# Designing an antibody Fv against a Parcubacteria glutamyl-tRNA amidotransferase

This site on the glutamyl-tRNA amidotransferase from the Parcubacteria group poses a mixed chemical problem. Helices bearing charged side chains adjoin a loop that offers proline, alanine, methionine and backbone hydrogen-bonding groups. A binder has to cover the nonpolar patches without burying polar groups that lack a partner.

Target sequence: MPIVKDIDTQIPDAMRAKDGARLSALRNLKAAFITEAIALKRTSALSDDAALAVIRRLVKQRKDSAQQFRKGKREELAVAEEVESKILEAFLPAQMSEAEIKKIAEGVKTKLGISDRSKLGQLIGSVMKEMKGRADGAVVKLVVEQLFT

Starting Fv: VH: DVQLQESGPSLVKPSQTLSLTCSVTGDSVSSNYWSWIRKFPGNRLEYMGYVRSSDSSYYNPSLKSRISITRDTSKNQYYLDLNSVTTEDTATYYCANYQMKYWGQGTLVTVSA VL: DIVLTQSPATLSVTPGNSVSLSCRASQSVEFKLHWYQQKSHESPRLLIKFANIRESGIPSRFSGSGSGTDFTLSINSVETEDFGMYFCQQSRYAPVTFGGGTKLEIK

Here is the predicted structure of the unmutated complex.
Amino acid sequence: MPIVKDIDTQIPDAMRAKDGARLSALRNLKAAFITEAIALKRTSALSDDAALAVIRRLVKQRKDSAQQFRKGKREELAVAEEVESKILEAFLPAQMSEAEIKKIAEGVKTKLGISDRSKLGQLIGSVMKEMKGRADGAVVKLVVEQLFT
Amino acid sequence: DVQLQESGPSLVKPSQTLSLTCSVTGDSVSSNYWSWIRKFPGNRLEYMGYVRSSDSSYYNPSLKSRISITRDTSKNQYYLDLNSVTTEDTATYYCANYQMKYWGQGTLVTVSA
Amino acid sequence: DIVLTQSPATLSVTPGNSVSLSCRASQSVEFKLHWYQQKSHESPRLLIKFANIRESGIPSRFSGSGSGTDFTLSINSVETEDFGMYFCQQSRYAPVTFGGGTKLEIK
């Protein structure tokens, strides 16, 4: 079942539970899914991979905002951002460890016969496809780059 | 109210396949992630894996290719199959949702000759 | 795999006193650390999620703190119903892992 559809079933549950923070986070997430679908020129729901990418982006935005509020000594606003971040993070699966990513990346590198740093982008792309959204792109890039040092 | 309940044999012989069923009420197995966890004698907990859609299963590498987690949306059930069991697979098996807020009551499976 | 080390292994306490249980991760799990209680013959019960968010229905005497690698579950004024096993669990990296547990028992 698409993650986008799962959010629609959770909004009524948050309303019945009178969980205002969760309801607000879910509605904001749904709006972000719609915006992303328009940007990708889709008429159907986002794929799970695209939905997870939206969620990760929103989590990063909330963490960055919390940090900025703390720099401005607005602790209560920072805490509110962190609460929303944690609500959003509940939708994300645990990510693959760097060790597991390295193992997969080594296998893909061998399978494709890649030994030249000029094909780094091809290797990163193939490794990301193999991960199916279970790994952070920045971590994959770092790990794959290490294979050429 | 989400409720989960494990069912299956309590005794399995070595080298056989351990097969368990989790029946879910109050939510659909076609949505969310649905997990299996086991607790060994001595209170060690091990996350075994989850199922979400036919294309999105995850299995703990410690179980290698012995594990399969599948679902039947028409029965609102999901399943654990663990092949080639040994006495080291003796444990209490739990089904749970991914966030591990809702747990079944657990079923003890003993692997013995 | 991320190793979670819980201490102490056993904690004896008189009801009414307060306690703290420690969980240390082998590498940072950010705030993605959760606490469970398991009493004899029961399933694990989620107490605290994401280090410091109390699950609905959990008494306010339970609280969590910490981030990164060091985490604490605090129980103020322990009640007789609180005795049992306590486990931490991380969800940052797959496979998710559990600590070895702390047994809370009557002194």

All structures and binding outcomes here are computed predictions, and none comes from an assay. Numbering is sequential along each chain, and binder residues are marked VH or VL.

In the starting model, VL F31, F50, N52 and I53 surround target K86 on a helix. Along the target loop, VH Y98 rests on P93 and hydrogen-bonds to the backbone of A94, while VL R92 and VL A94 pair backbone to backbone with target Q95. Each trial is made from the current lead and compared with it.

## Trial 1: VL F to Y at position 50 and N to G at position 52

Predicted affinity decreases sharply, and the starting design stays. In CDR-L2, VL F50 lies against target K86 and A90 and makes a backbone hydrogen bond to K86, which VL N52 also hydrogen-bonds. The variant has no reliable pose, so the added hydroxyl and the missing amide are both possible causes.

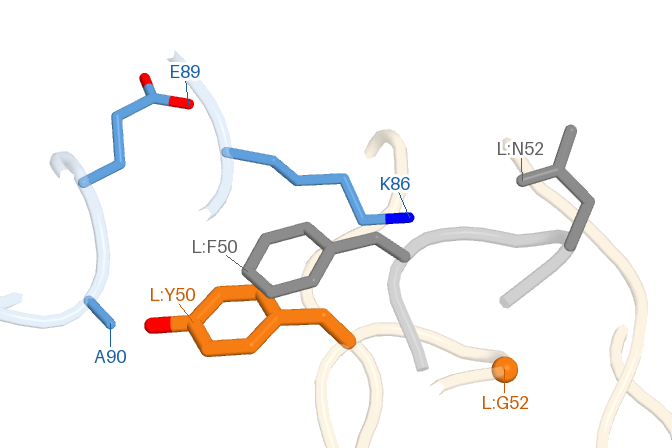
VL F to Y at position 50 and N to G at position 52 near target K86, E89 and A90, with old side chains gray, new ones orange and target residues blue. In every panel, a dashed line is a polar contact in that particular model; the text counts only contacts that most of the models share.

## Trial 2: VH Q to S at position 99 and VL R to S at position 92

The calculation disfavors this pair, and it is dropped. VH Q99 in CDR-H3 only grazes target A90, while VL R92 in CDR-L3 bonds to target Q95 through its backbone. Serine could in principle keep that bond, so the contacts do not explain the loss, and the variant cannot be placed with confidence.

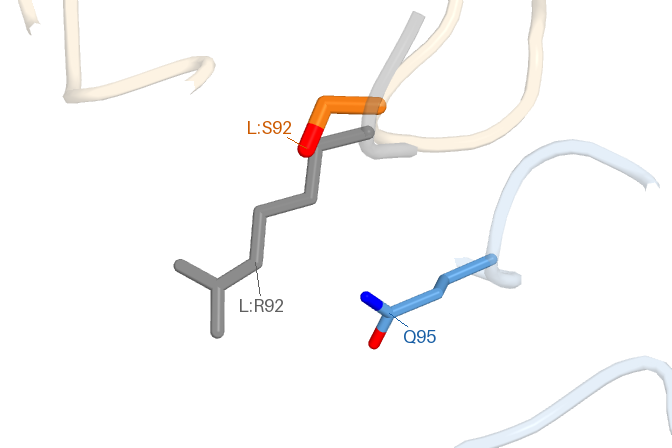
VL R to S at position 92 beside target Q95.

## Trial 3: VH S to G at position 30 and VL Y to W at position 93

These mutations are predicted to diminish binding and are not kept. VH S30 in CDR-H1 has no stable target contact, whereas VL Y93 in CDR-L3 lies across target Q95, M96 and S97. The larger indole may fit poorly or glycine may loosen CDR-H1, but no dependable pose emerges.

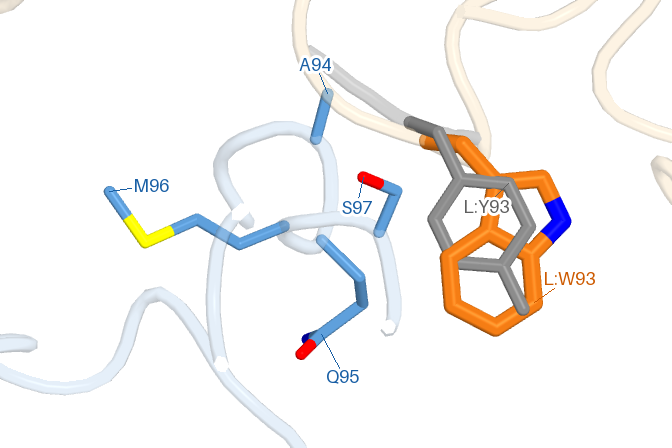
VL Y to W at position 93 with target A94, Q95, M96 and S97.

## Trial 4: VH N to G at position 32

Predicted affinity increases, making this the current lead. In CDR-H1, VH N32 merely brushes target D6, but glycine forms a backbone hydrogen bond to target D48. Removing the side chain plausibly lets the main chain approach that helix. The gain comes even though VL I53 loses its packing against target K86.

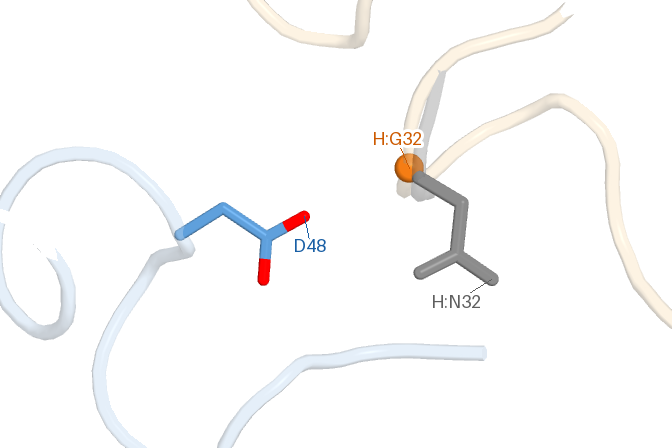
VH N to G at position 32 near target D48, with the old binder laid onto the new pose.

## Trial 5: VH Y to R at position 33 and K to T at position 101

The calculation favors the pair, and both are carried forward. VH Y33 in CDR-H1 only skims target L52 and P93, whereas arginine packs against P93, perhaps using its flexible aliphatic stem. VH position 101 in CDR-H3 has no steady contact before or after, though an indirect contribution remains possible.

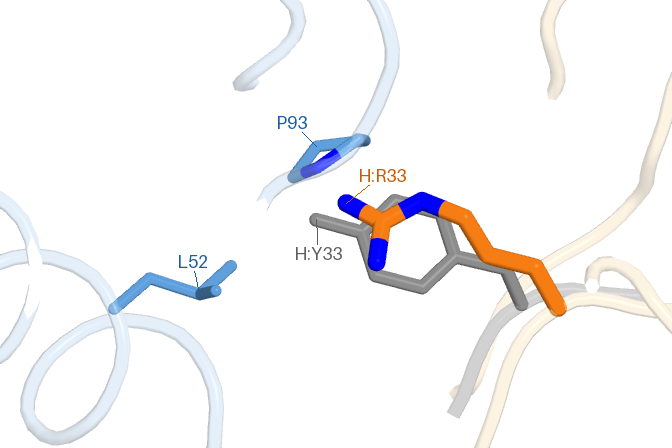
VH Y to R at position 33 with target L52 and P93.

## Trial 6: VH R to F at position 52

Predicted affinity is essentially unchanged, so the current lead keeps arginine. This CDR-H2 position gives up a salt bridge with target D49 and gains ring packing against target D48 and L52. The two kinds of interaction appear to be worth about the same here.

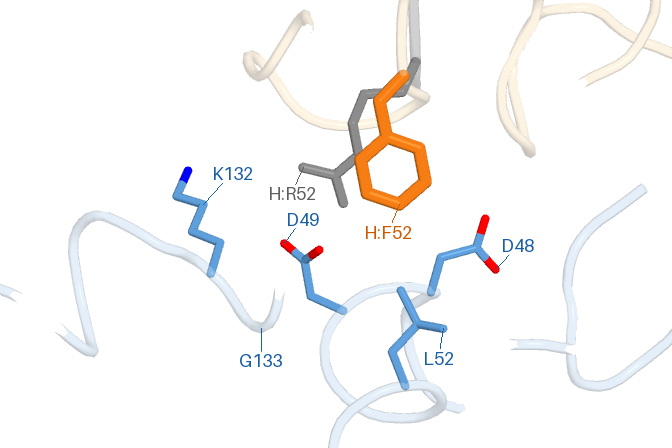
VH R to F at position 52 among target D48, D49, L52, K132 and G133.

## Trial 7: VL A to L at position 94 and V to L at position 96

Together these CDR-L3 mutations are predicted to boost binding, and both join the current lead. VL L94 retains the backbone bond to target Q95 and adds packing against target A94 and R134. VL L96, like valine, makes only glancing contact with target A94, while VL Y93 regains its packing against target M96. Extra nonpolar burial is a reasonable explanation, although neither leucine is tested alone.

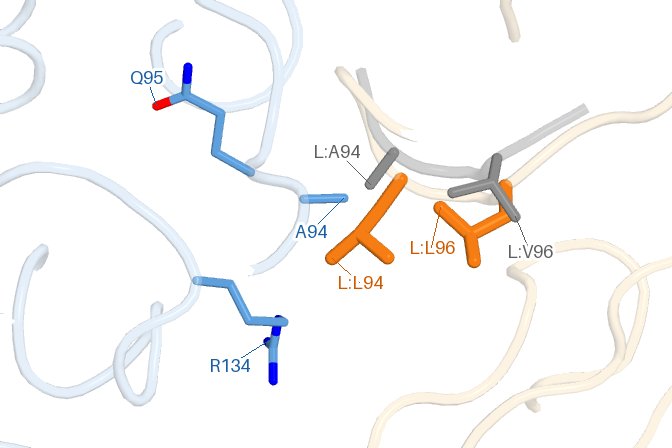
VL A to L at position 94 and V to L at position 96 with target A94, Q95 and R134.

## Trial 8: VH S to N at position 56 and S to A at position 57

The calculation shows no clear preference, and the current lead stands. Before and after, these CDR-H2 positions lightly touch target K132 and R134, respectively. They seem too peripheral for modest substitutions to matter.

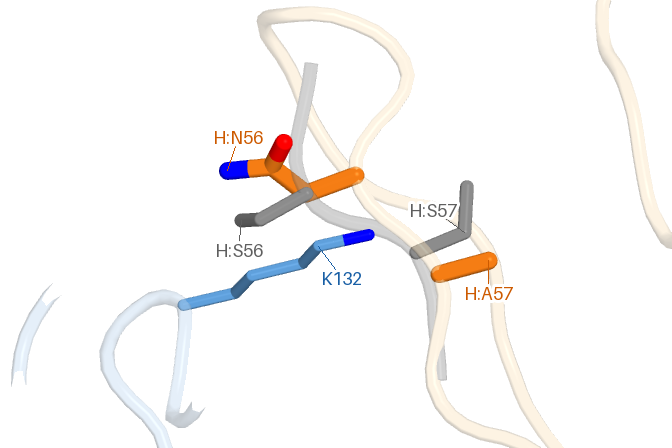
VH S to N at position 56 and S to A at position 57 near target K132.

## Trial 9: VH S to A at position 57 and Y to E at position 98

Predicted affinity is lower, and neither mutation is kept. VH position 57 loses its faint contact with target R134. In CDR-H3, glutamate scarcely reaches target P93 and lacks the tyrosine's hydrogen bond to the target A94 backbone. A carboxylate is probably a poor substitute for a ring against proline, but the paired change leaves its share uncertain.

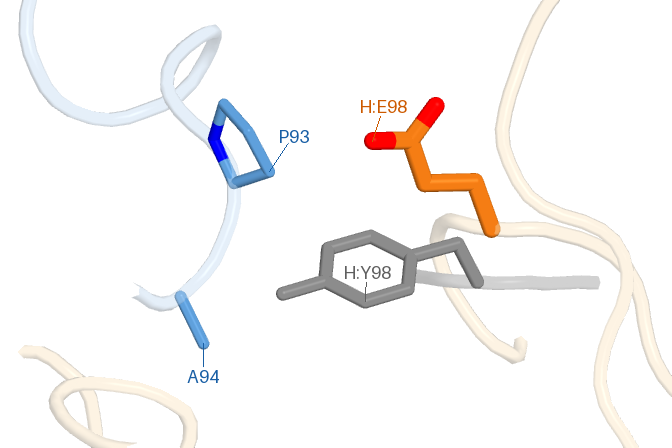
VH Y to E at position 98 with target P93 and A94.

## Trial 10: VL F to E at position 50 and L to Q at position 94

This combination is strongly disfavored by the calculation and is discarded. In the current lead, VL F50 covers target A90, and VL L94 covers target A94 and R134. Polar replacements would be costly to desolvate on these patches, though that remains an inference without a trustworthy pose.

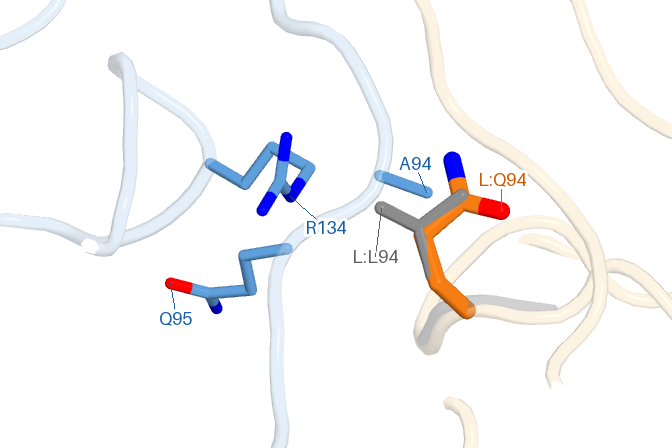
VL L to Q at position 94 near target A94, Q95 and R134, with the variant laid onto the earlier pose.

## Trial 11: VH R to L at position 33 and VL Y to R at position 93

Predicted affinity decreases, leaving the current lead in place. VH L33 still packs against target P93, but VL R93 trades the tyrosine's close fit for marginal contacts with target A94 through E98 and V139. VL L94 shifts its packing from target R134 to M96, and VH P61 meets target E100. These new contacts may not make up for the lost ring, although the VH mutation could also contribute.

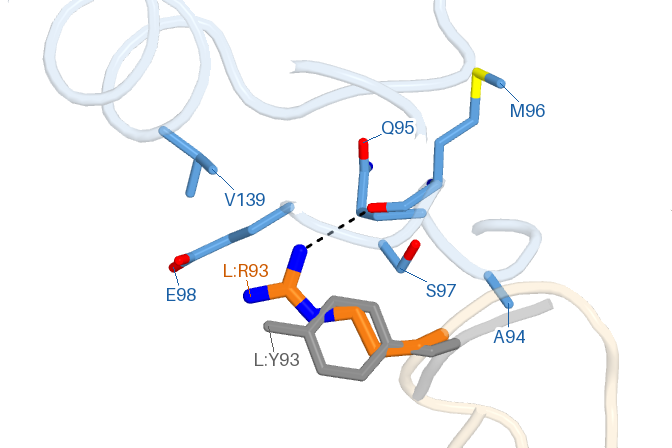
VL Y to R at position 93 with target A94 through E98 and V139.

## Trial 12: VL E to G at position 30

Predicted affinity stays about level, and the mutation is not adopted. Glycine removes a CDR-L1 negative charge close to target E89. However, VL K32 exchanges its salt bridge with target E89 for hydrogen bonds to the backbone of target E89 and L92, and VL Y93 stops packing against target M96. These shifts may offset the relief of repulsion.

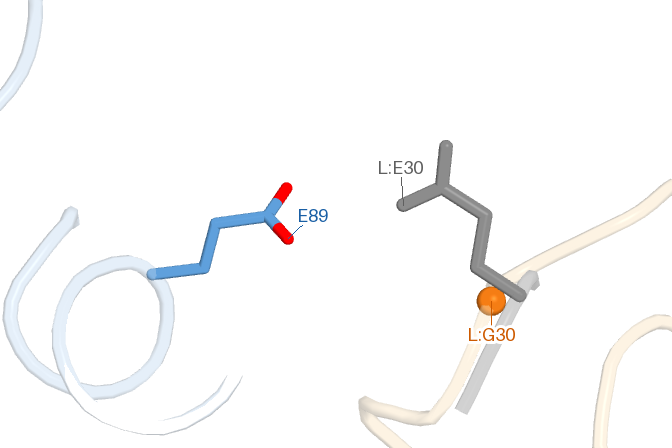
VL E to G at position 30 beside target E89.

## Trial 13: VL I to D at position 53 and R to V at position 92

The pair is predicted to diminish binding greatly and is set aside. VL I53 in CDR-L2 sits at the edge of target K86, and VL R92 pairs with the backbone of target Q95. Aspartate might disturb CDR-L2, or branched valine might distort that pairing, but the variant's placement is too uncertain to tell.

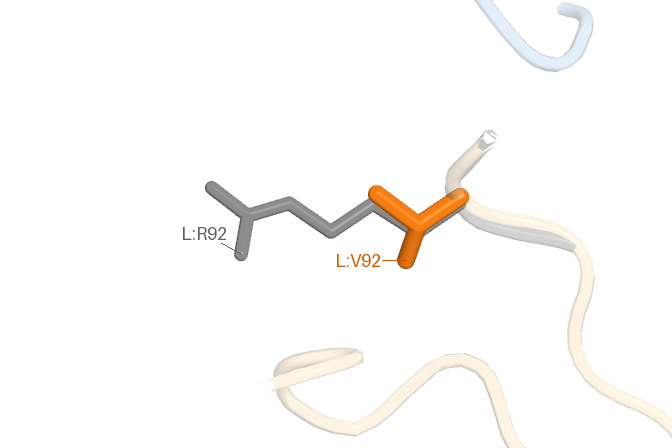
VL R to V at position 92, with the variant laid onto the earlier pose and no target residue near enough to draw.

## Trial 14: VH G to Q at position 32 and VL F to V at position 31

Predicted affinity is far lower, so the current lead is retained. VH G32 by now only lightly contacts target D48, while VL F31 in CDR-L1 lies against target K86 and E89. Glutamine may crowd the approach to the target, and valine may be too short to replace the ring. No reliable pose separates these possibilities.

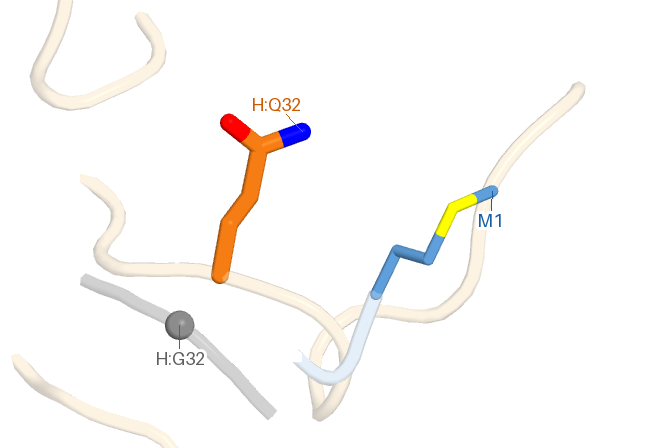
VH G to Q at position 32 near target M1, with the variant laid onto the earlier pose.

## The resulting design

The best design is the one from trial 7, carrying VH G32, R33 and T101 with VL L94 and L96. Its predicted affinity is far higher than that of the starting Fv, and its interface is modelled with moderate confidence.

Final Fv: VH: DVQLQESGPSLVKPSQTLSLTCSVTGDSVSSGRWSWIRKFPGNRLEYMGYVRSSDSSYYNPSLKSRISITRDTSKNQYYLDLNSVTTEDTATYYCANYQMTYWGQGTLVTVSA VL: DIVLTQSPATLSVTPGNSVSLSCRASQSVEFKLHWYQQKSHESPRLLIKFANIRESGIPSRFSGSGSGTDFTLSINSVETEDFGMYFCQQSRYLPLTFGGGTKLEIK

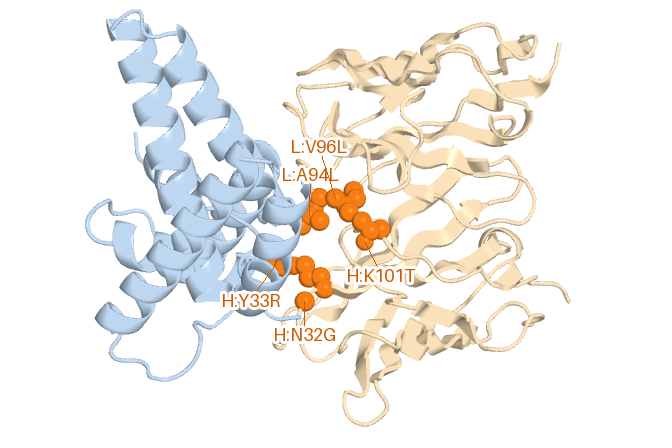
The whole final complex, with the target pale blue, the binder pale orange and side chains that differ from the start as orange spheres.

## What this target wants from a binder

The predictions favor close packing around backbone hydrogen bonds along the target loop from P93 to S97. That means tyrosines at VH 98 and VL 93, leucine at VL 94, and a side chain at VH 33 that can lie against the proline. Arginine is worth retaining at VL 92, since both variants that replace it are disfavored.

On the helices, the favored design keeps VL F31 and F50 against target K86, E89 and A90, with VL N52 and K32 as polar partners. Glycine at VH 32 is the only gain traced to a single mutation, and VH 52 accepts arginine or phenylalanine. VH D27 and S31 at the target's N terminus and VH Y58 against target R134 add untested contacts.

The predictions argue against making the packing residues polar or charged and against resizing the aromatic side chains, although these warnings all come from paired mutations. Removing the charge at VL 30 with glycine, or making modest changes at VH 56 and 57, offers no clear predicted gain.